# Fitting a minibinder to type III pantothenate kinase

Type III pantothenate kinase phosphorylates pantothenate in the first step of coenzyme A biosynthesis. Our target comes from Actinomycetota, and our binder is a 70-residue miniprotein.

Target sequence: MLLAVDVGNSQTVLATFDGDRRVGCWRVTTHARATSDELLMLWRGLLRDTVVTGVAACSTVPALLPALRRLLDSLAVPVTLIGPGVRTGVPLHVDNPREVGADRVVTALAAHELFGKKPDGGGRPVVVVDFGTSTNVDAVGPEGQFLGGALAPGLEVSLEALANRAAQLRSVELTVPTHAIGKNTVAALQSGVVLGFAGLVDGLVARIAAELVAQFGEPPVVVATGGLHPLVVDSCRSISEREPDLTVHGLRLAFERHQASGGGTASTRP

Starting binder sequence: MKKDKKIELNGKEYTLDDFEEYIEIAKYAKKIGKNGKKENFIKFLRWLIKNFEKELTDEQVDEVVEAIIS

Modelled complex:
């Protein structure tokens, strides 16, 4: 099976694929100081008897790259580690393509493959709303181009900021308030976090969709991905599709493209 | 007057004011776009209403769009 690994700042997602079919999927906390031995122990515990025949990985955590590379080198299978300058086949229509995170690039690849194709052929734009450490609202063109996007604070970062500035807000249960005007501190927090965050997403999506229609004459499919908090995602009116593991699908597609080009062993050892 | 025109959807009465934000967003896209065709404006307006008013059926969305453009 192919193993896809997305090392994020907060969470690491592992998925196994049999062809294009996702067989297993795991989410674990990212430990930025983990050694290669600790990563191996964790991966073996999750994968159990799964035979891994290749690995596709990306990381947004620089401190983990040495341990990750050491682990990947030890597996003696084809490895594609996606990073700056790695060819994915995704056109990057931005000012500085090397600054785009690998996770955003492979996510765009999957977004176009899974949602950017019309039933009669041709393509349509996709807007990807990624609920992670940051909130990313990225635009993908009708031919799979990464067009750029908007970056906002993630939900948990926002909650931590409020908790640090208000000592009595140590533990507030998130619920969808019945009224936007909160009559107490807890209700006001729930309104701002749940309804306000949904409004942020919907506002960005509407503006980006207008630009996509202006440029391509075609409105997008809007896909939510990442750590999908049901209360917030359900409050976002603009989201039409959900695929929580879009990035690992993108890693699989990038691996397949590199294998087709004969580059599967290039990312292991010189 | 278009503001006084009423449409009943799911037992609730609407006027064109209830959809004005979508109309303004669709007009903005037309203003900035190289593809300012009426067809694209209608397509985007329909998309806005369908996605942001998820309780409406496709037929109800079409009814609203027709009322706006007529």
């Amino acid at each position: 099976m192919l193993l896809a690994v997305d090392v994020g700042n907060s969470q690491t997602v592992l998925a196994t694929f049999d062809g294009d079919r996702r067989v297993g999927c795991w989410r674990v906390t990212t430990h930025a100081r983990a050694t290669s031995d600790e990563l191996l122990m964790l991966w073996r515990g999750l994968l159990r008897d799964t035979v891994v025949t290749g690995v596709a990985a990306c990381s947004t955590v620089p401190a983990l790259l040495p341990a990750l590379r050491r682990l990947l080198d030890s597996l003696a299978v084809p490895v594609t580690l996606i990073g700056p300058g790695v060819r994915t086949g995704v056109p990057l229509h931005v000012d500085n393509p090397r600054e785009v995170g690998a996770d955003r690039v492979v996510t765009a690849l999957a977004a176009h493959e899974l949602f950017g194709k019309k039933p009669d052929g041709g393509g349509r734009p996709v807007v990807v709303v990624d609920f992670g450490t940051s909130t990313n609202v990225d635009a993908v063109g009708p031919e799979g181009q990464f067009l750029g996007g908007a970056l906002a604070p993630g939900l948990e970062v926002s909650l931590e900021a409020l908790a640090n500035r208000a000592a009595q807000l140590r533990s507030v249960e998130l619920t969808v308030p019945t009224h936007a005007i909160g009559k107490n501190t807890v209700a006001a927090l729930q309104s701002g976090v749940v309804l306000g965050f949904a409004g942020l997403v919907d506002g960005l999506v509407a503006r980006i969709a207008a630009e996509l229609v202006a440029q391509f004459g075609e409105p997008p499919v809007v896909v939510a991905t990442g750590g999908l908090h049901p209360l917030v995602v359900d409050s976002c009116r603009s989201i039409s599709e959900r695929e929580p593991d879009l990035t690992v699908h993108g890693l699989r597609l990038a691996f397949e493209r590199h294998q087709a080009s004969g580059g599967g062993t290039a990312s292991t050892r010189p | 007057m278009k503001k006084d025109k009423k449409i009943e959807l799911n037992g609730k009465e609407y006027t064109l004011d209830d959809f004005e934000e979508y109309i303004e967003i669709a007009k903005y896209a037309k203003k900035i776009g190289k593809n300012g065709k009426k067809e694209n404006f209608i397509k985007f307006l329909r998309w806005l209403i369908k996605n942001f008013e998820k309780e409406l059926t496709d037929e109800q969305v079409d009814e609203v769009v027709e009322a706006i453009i007529s």

The site centres on a target helix running from D202 to F216, where A206, A209, A210, V213 and A214 form a low, nonpolar surface. Beside it lie a loop containing G217, P219 and P220, the strand residue V222, and another loop containing R237 and S238. Every residue numbered above 200 belongs to the target.

The starting binder meets this site with A29 and I32 from its first helix, N40, K43, F44, W47 and F52 from its second, and K54 and E55 from the loop that follows. All structures and binding outcomes here are computed rather than measured. Each trial makes one or more substitutions in the parent sequence, meaning the best design so far, and is compared with it.

## Trial 1: E53S

The E53S change is predicted to hurt binding. Binder E53 sits in the loop after the second helix and only grazes target R237, while serine makes no consistent contact at all. Glutamate may offer some attraction to the positive arginine even without close contact, which a short, neutral side chain would give up. E53 stays.

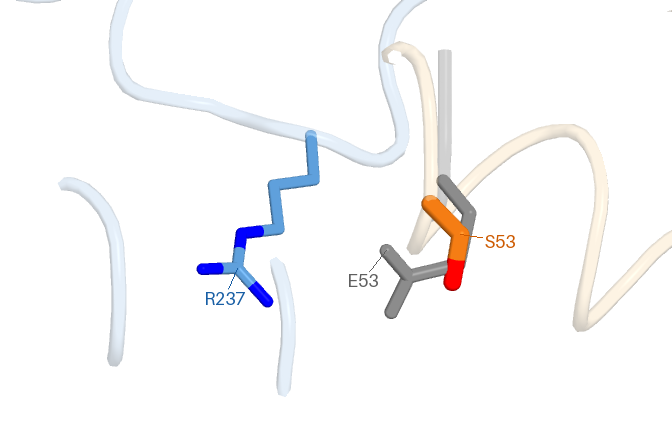
E53S near target R237, with the old side chain in gray, the new one in orange and target residues in blue. Each close-up shows one of several predicted models, with close polar atoms joined by dashes; the text counts only contacts that most of the models share.

## Trial 2: G33S

G33S probably leaves the binder holding the target more tightly, according to the prediction. At the end of the binder's first helix, glycine hardly reaches target A214. Serine rests against that alanine and hydrogen bonds to its backbone. A small hydroxyl-bearing side chain seems well suited to filling the gap without crowding it. G33S joins the parent sequence.

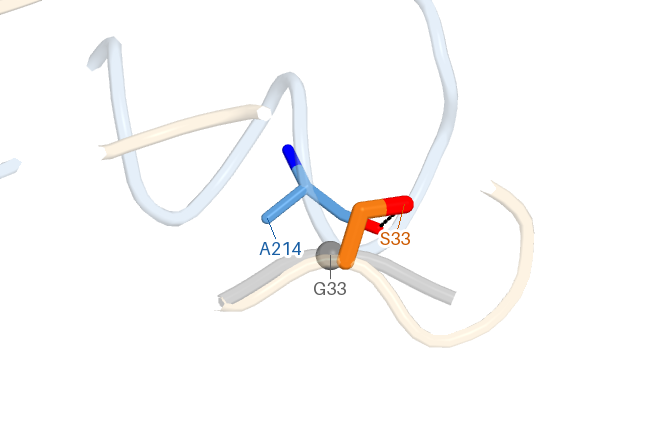
G33S beside target A214.

## Trial 3: K34L

With K34L, the modelled binder appears to bind far less tightly. K34 lies in the loop between the binder's first two helices and has no lasting contact with the target, yet the leucine variant cannot be placed reliably. The contacts do not explain this, though trading a charged loop residue for a greasy one might disturb the binder itself. K34 is retained.

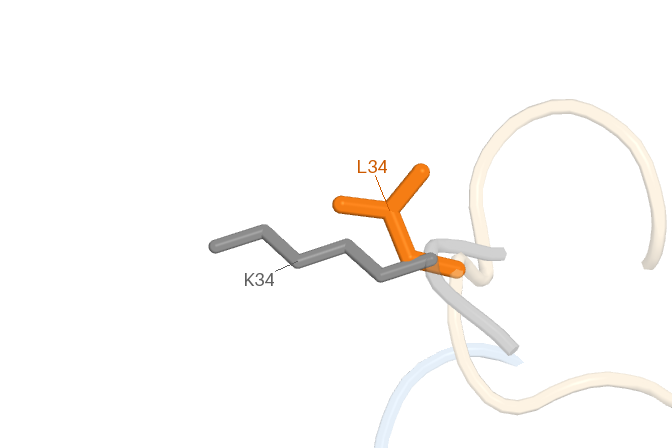
K34L laid onto the parent's pose, with no target residue close enough to draw.

## Trial 4: K54Y

The predicted grip of the K54Y variant loosens sharply. In the loop after the binder's second helix, K54 lies against target R237 and hydrogen bonds to its backbone. With tyrosine, no dependable bound arrangement emerges. A slender, flexible lysine may fit along this target loop in a way that a rigid ring cannot. The parent sequence keeps K54.

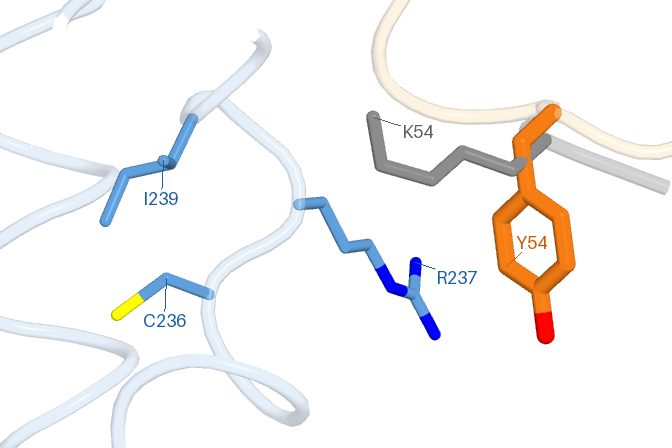
K54Y with target C236, R237 and I239.

## Trial 5: F44A

Compared with the parent sequence, F44A produces much tighter predicted binding. F44 projects from the binder's second helix onto target A209, A210 and V213. Alanine gives up A209 but keeps the other two, and contacts shift elsewhere: binder I25 now meets R207, A29 meets E211, and N40 hydrogen bonds to the backbone of A214, while I32 loses touch with A214.

The likely explanation is that the ring props the two proteins apart. Against such a flat surface, a methyl group may let the binder's helices settle more closely. F44A is carried forward.

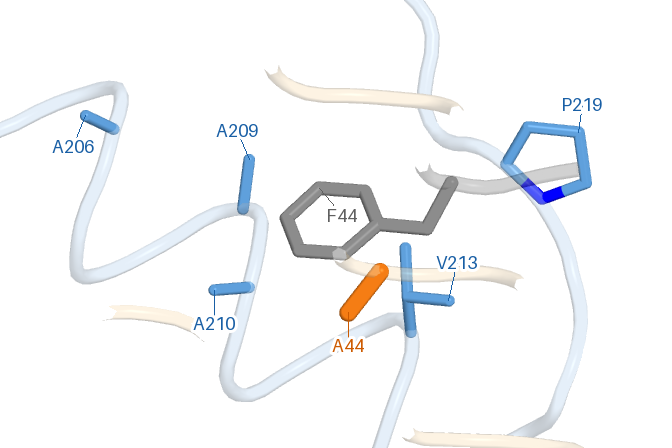
F44A facing target A206, A209, A210, V213 and P219.

## Trial 6: K30R+A44R

The K30R+A44R change hurts predicted binding badly. In the parent, K30 on the binder's first helix just brushes target A214, while A44 nestles against A210 and V213. The double variant has no trustworthy placement on the target. A long, charged arginine at the snug, nonpolar position 44 is the natural suspect, but the two substitutions cannot be separated here. Neither is kept.

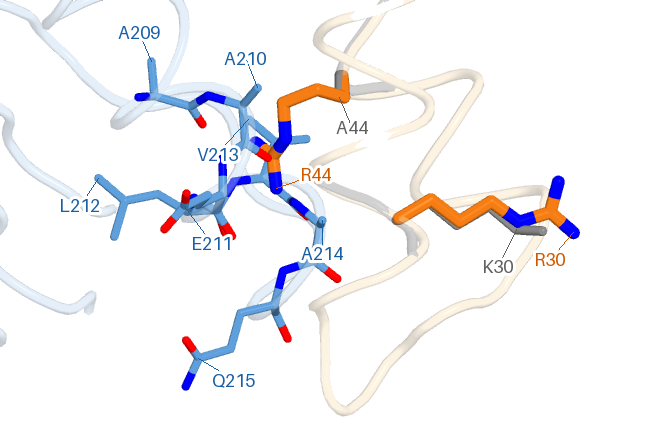
K30R+A44R laid onto the parent's pose, alongside target residues A209 through Q215.

## Trial 7: A29S+F52Q

A29S+F52Q is expected to leave the binder attached less tightly. Serine at binder position 29 touches target A210 and E211, just as alanine does. At the end of the second helix, F52 spreads across target D202, A206, R237 and S238. Glutamine loses that packing and keeps only the hydrogen bond from its own backbone to R237.

The lost packing could matter, as could a polar hydroxyl next to A210. Since the substitutions arrive together, neither can take the blame alone, and both are dropped.

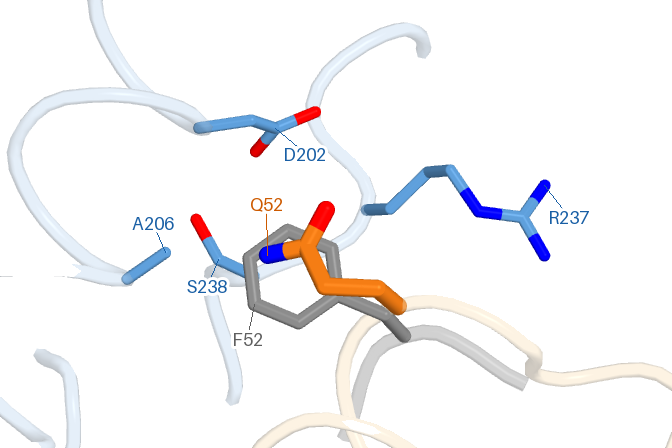
F52Q with target D202, A206, R237 and S238.

## Trial 8: N35I+F52Q

With N35I+F52Q, the binder appears to bind less tightly in the model. The binder's loop residue N35 skims target A214 and Q215, whereas isoleucine skims only Q215. Q52 again retains just its backbone hydrogen bond to R237. Binder N51 gains contact with S238, including a hydrogen bond to its backbone, but A44 slips off A210.

F52Q is common to this trial and the previous one, which casts suspicion on it without isolating it. The parent sequence is unchanged.

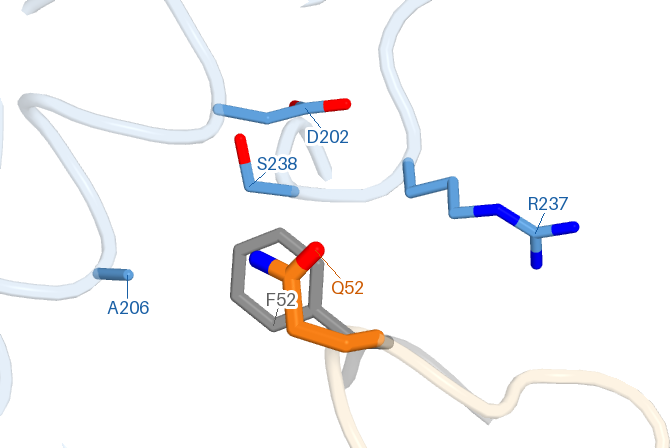
F52Q in the N35I+F52Q variant, near target D202, A206, R237 and S238.

## Trial 9: F52K

The computed grip of the F52K variant neither tightens nor loosens appreciably. Like glutamine, lysine loses the ring's packing and keeps the backbone hydrogen bond to target R237. Binder N51 now touches and hydrogen bonds to S238, while I25 loses A206 and W47 loses V222.

Lost packing at position 52 is therefore not enough to explain the two previous results. Lysine's charge might compensate through longer-range attraction to target D202, although no salt bridge appears. With no clear gain, F52 stays.

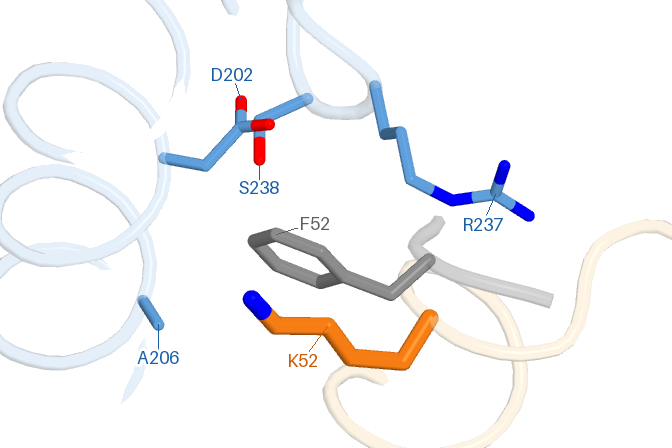
F52K with target D202, A206, R237 and S238.

## Trial 10: A29H

Set against the parent sequence, A29H produces far looser predicted binding. A29 sits on the binder's first helix, directly against target A210 and E211, and the histidine variant finds no convincing way to dock. There is probably room for a methyl group where these helices meet, but not for an imidazole ring. A29 remains.

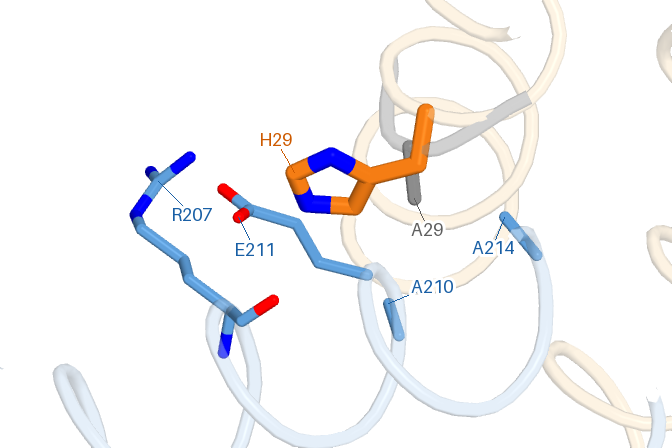
A29H facing target R207, A210, E211 and A214.

## Trial 11: N35K+N51T

The N35K+N51T change is predicted to help binding. At binder position 35, lysine gives up asparagine's faint contacts with target A214 and Q215 and makes no regular ones of its own. On the second helix, N51 only grazes R237 and S238, whereas threonine sits firmly against S238.

Threonine's compact, branched shape may suit this edge of the site, but lysine could also contribute through charge or loop shape. The credit belongs to the pair, and both enter the parent sequence.

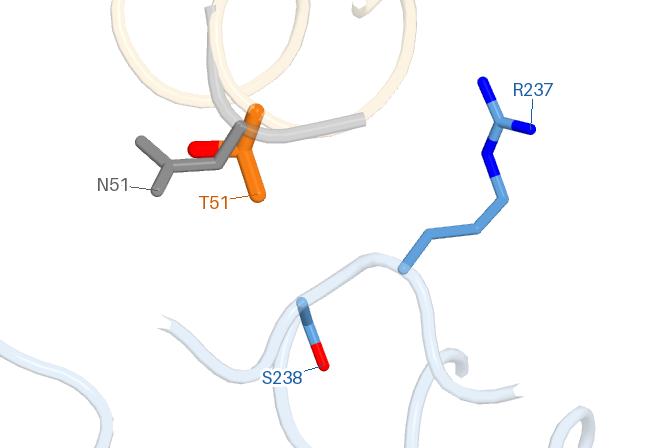
N51T beside target R237 and S238.

## Trial 12: K30Y

K30Y probably leaves the modelled binder holding on about as tightly as before. Lysine and tyrosine both make only glancing contact with target A214. Binder position 30 seems peripheral enough to accept a large ring, unlike neighbouring position 29. That tolerance adds to the suspicion of A44R in trial 6, although arginine at 30 is not tested alone. The parent keeps K30.

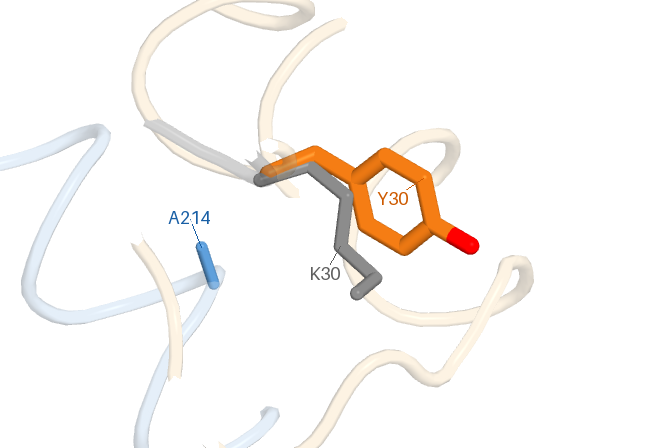
K30Y near target A214.

## Trial 13: L48V

With L48V, the binder appears to bind less tightly in the prediction. L48 reaches from the binder's second helix to rest on target A206, while the shorter valine scarcely reaches A206 or A210. Shrinking a side chain here probably opens a gap, and valine is also less comfortable in a helix. What helps at position 44 does not carry over one turn away, so L48 stays.

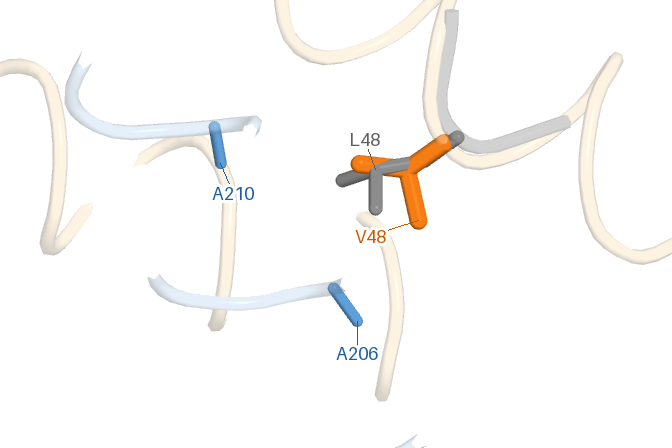
L48V opposite target A206 and A210.

## Trial 14: F52Y

The predicted grip of the F52Y variant is essentially unchanged. Tyrosine preserves the binder's packing against target D202, A206, R237 and S238, along with the backbone hydrogen bond to R237. It also adds hydrogen bonds to the backbone of D202 and A206. These may only repay the cost of pulling a hydroxyl out of water. F52 is retained.

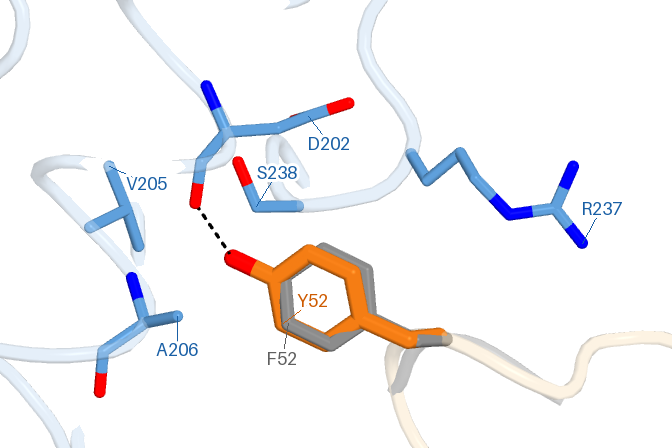
F52Y with target D202, V205, A206, R237 and S238.

## Trial 15: A29P+K54A

Relative to the parent sequence, A29P+K54A produces much looser computed binding. The binder's A29 normally lies against target A210 and E211, and K54 holds onto R237, but this variant has no reliable bound position. Proline could distort the first helix, and alanine lacks the reach of lysine. Both positions have already proved sensitive, so either or both may be responsible. Neither substitution is kept.

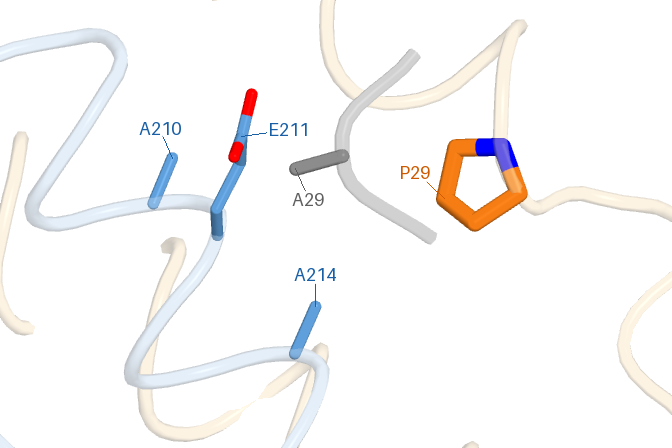
A29P laid onto the parent's pose, near target A210, E211 and A214.

## What this target wants

The best design comes from trial 11 and carries G33S+N35K+F44A+N51T. It has a confidently modelled interface and is predicted to bind far better than the starting binder.

Final binder sequence: MKKDKKIELNGKEYTLDDFEEYIEIAKYAKKISKKGKKENFIKALRWLIKTFEKELTDEQVDEVVEAIIS

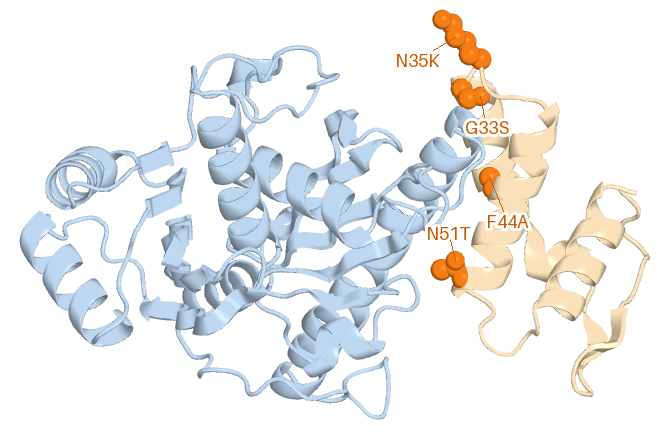
The final complex, with the target in pale blue, the binder in pale orange and side chains that differ from the start as orange spheres.

The predictions favor small side chains against the middle of the target helix: alanine at binder positions 29 and 44, both touching target A210, and serine at 33 beside A214. Around them, larger nonpolar residues supply reach. Leucine at 48 meets A206 better than valine does. I25 contacts A206 and R207, I32 contacts E211, and W47 covers A209, P219, P220 and V222, although these three binder positions are never varied. Also untested are binder N40 and K43, which hydrogen bond to the target backbone at A214 and G217.

At the target's R237 and S238 loop, the predictions favor keeping glutamate at binder position 53 and lysine at 54, with threonine at 51 supported only alongside lysine at 35. Position 52 accepts phenylalanine, tyrosine or lysine, each keeping its backbone hydrogen bond to R237, while glutamine is doubtful.

Above all, the predictions argue against bulk at positions 29 and 44, and against assuming that loop residues are free to change: both leucine at 34 and tyrosine at 54 carry a large predicted cost.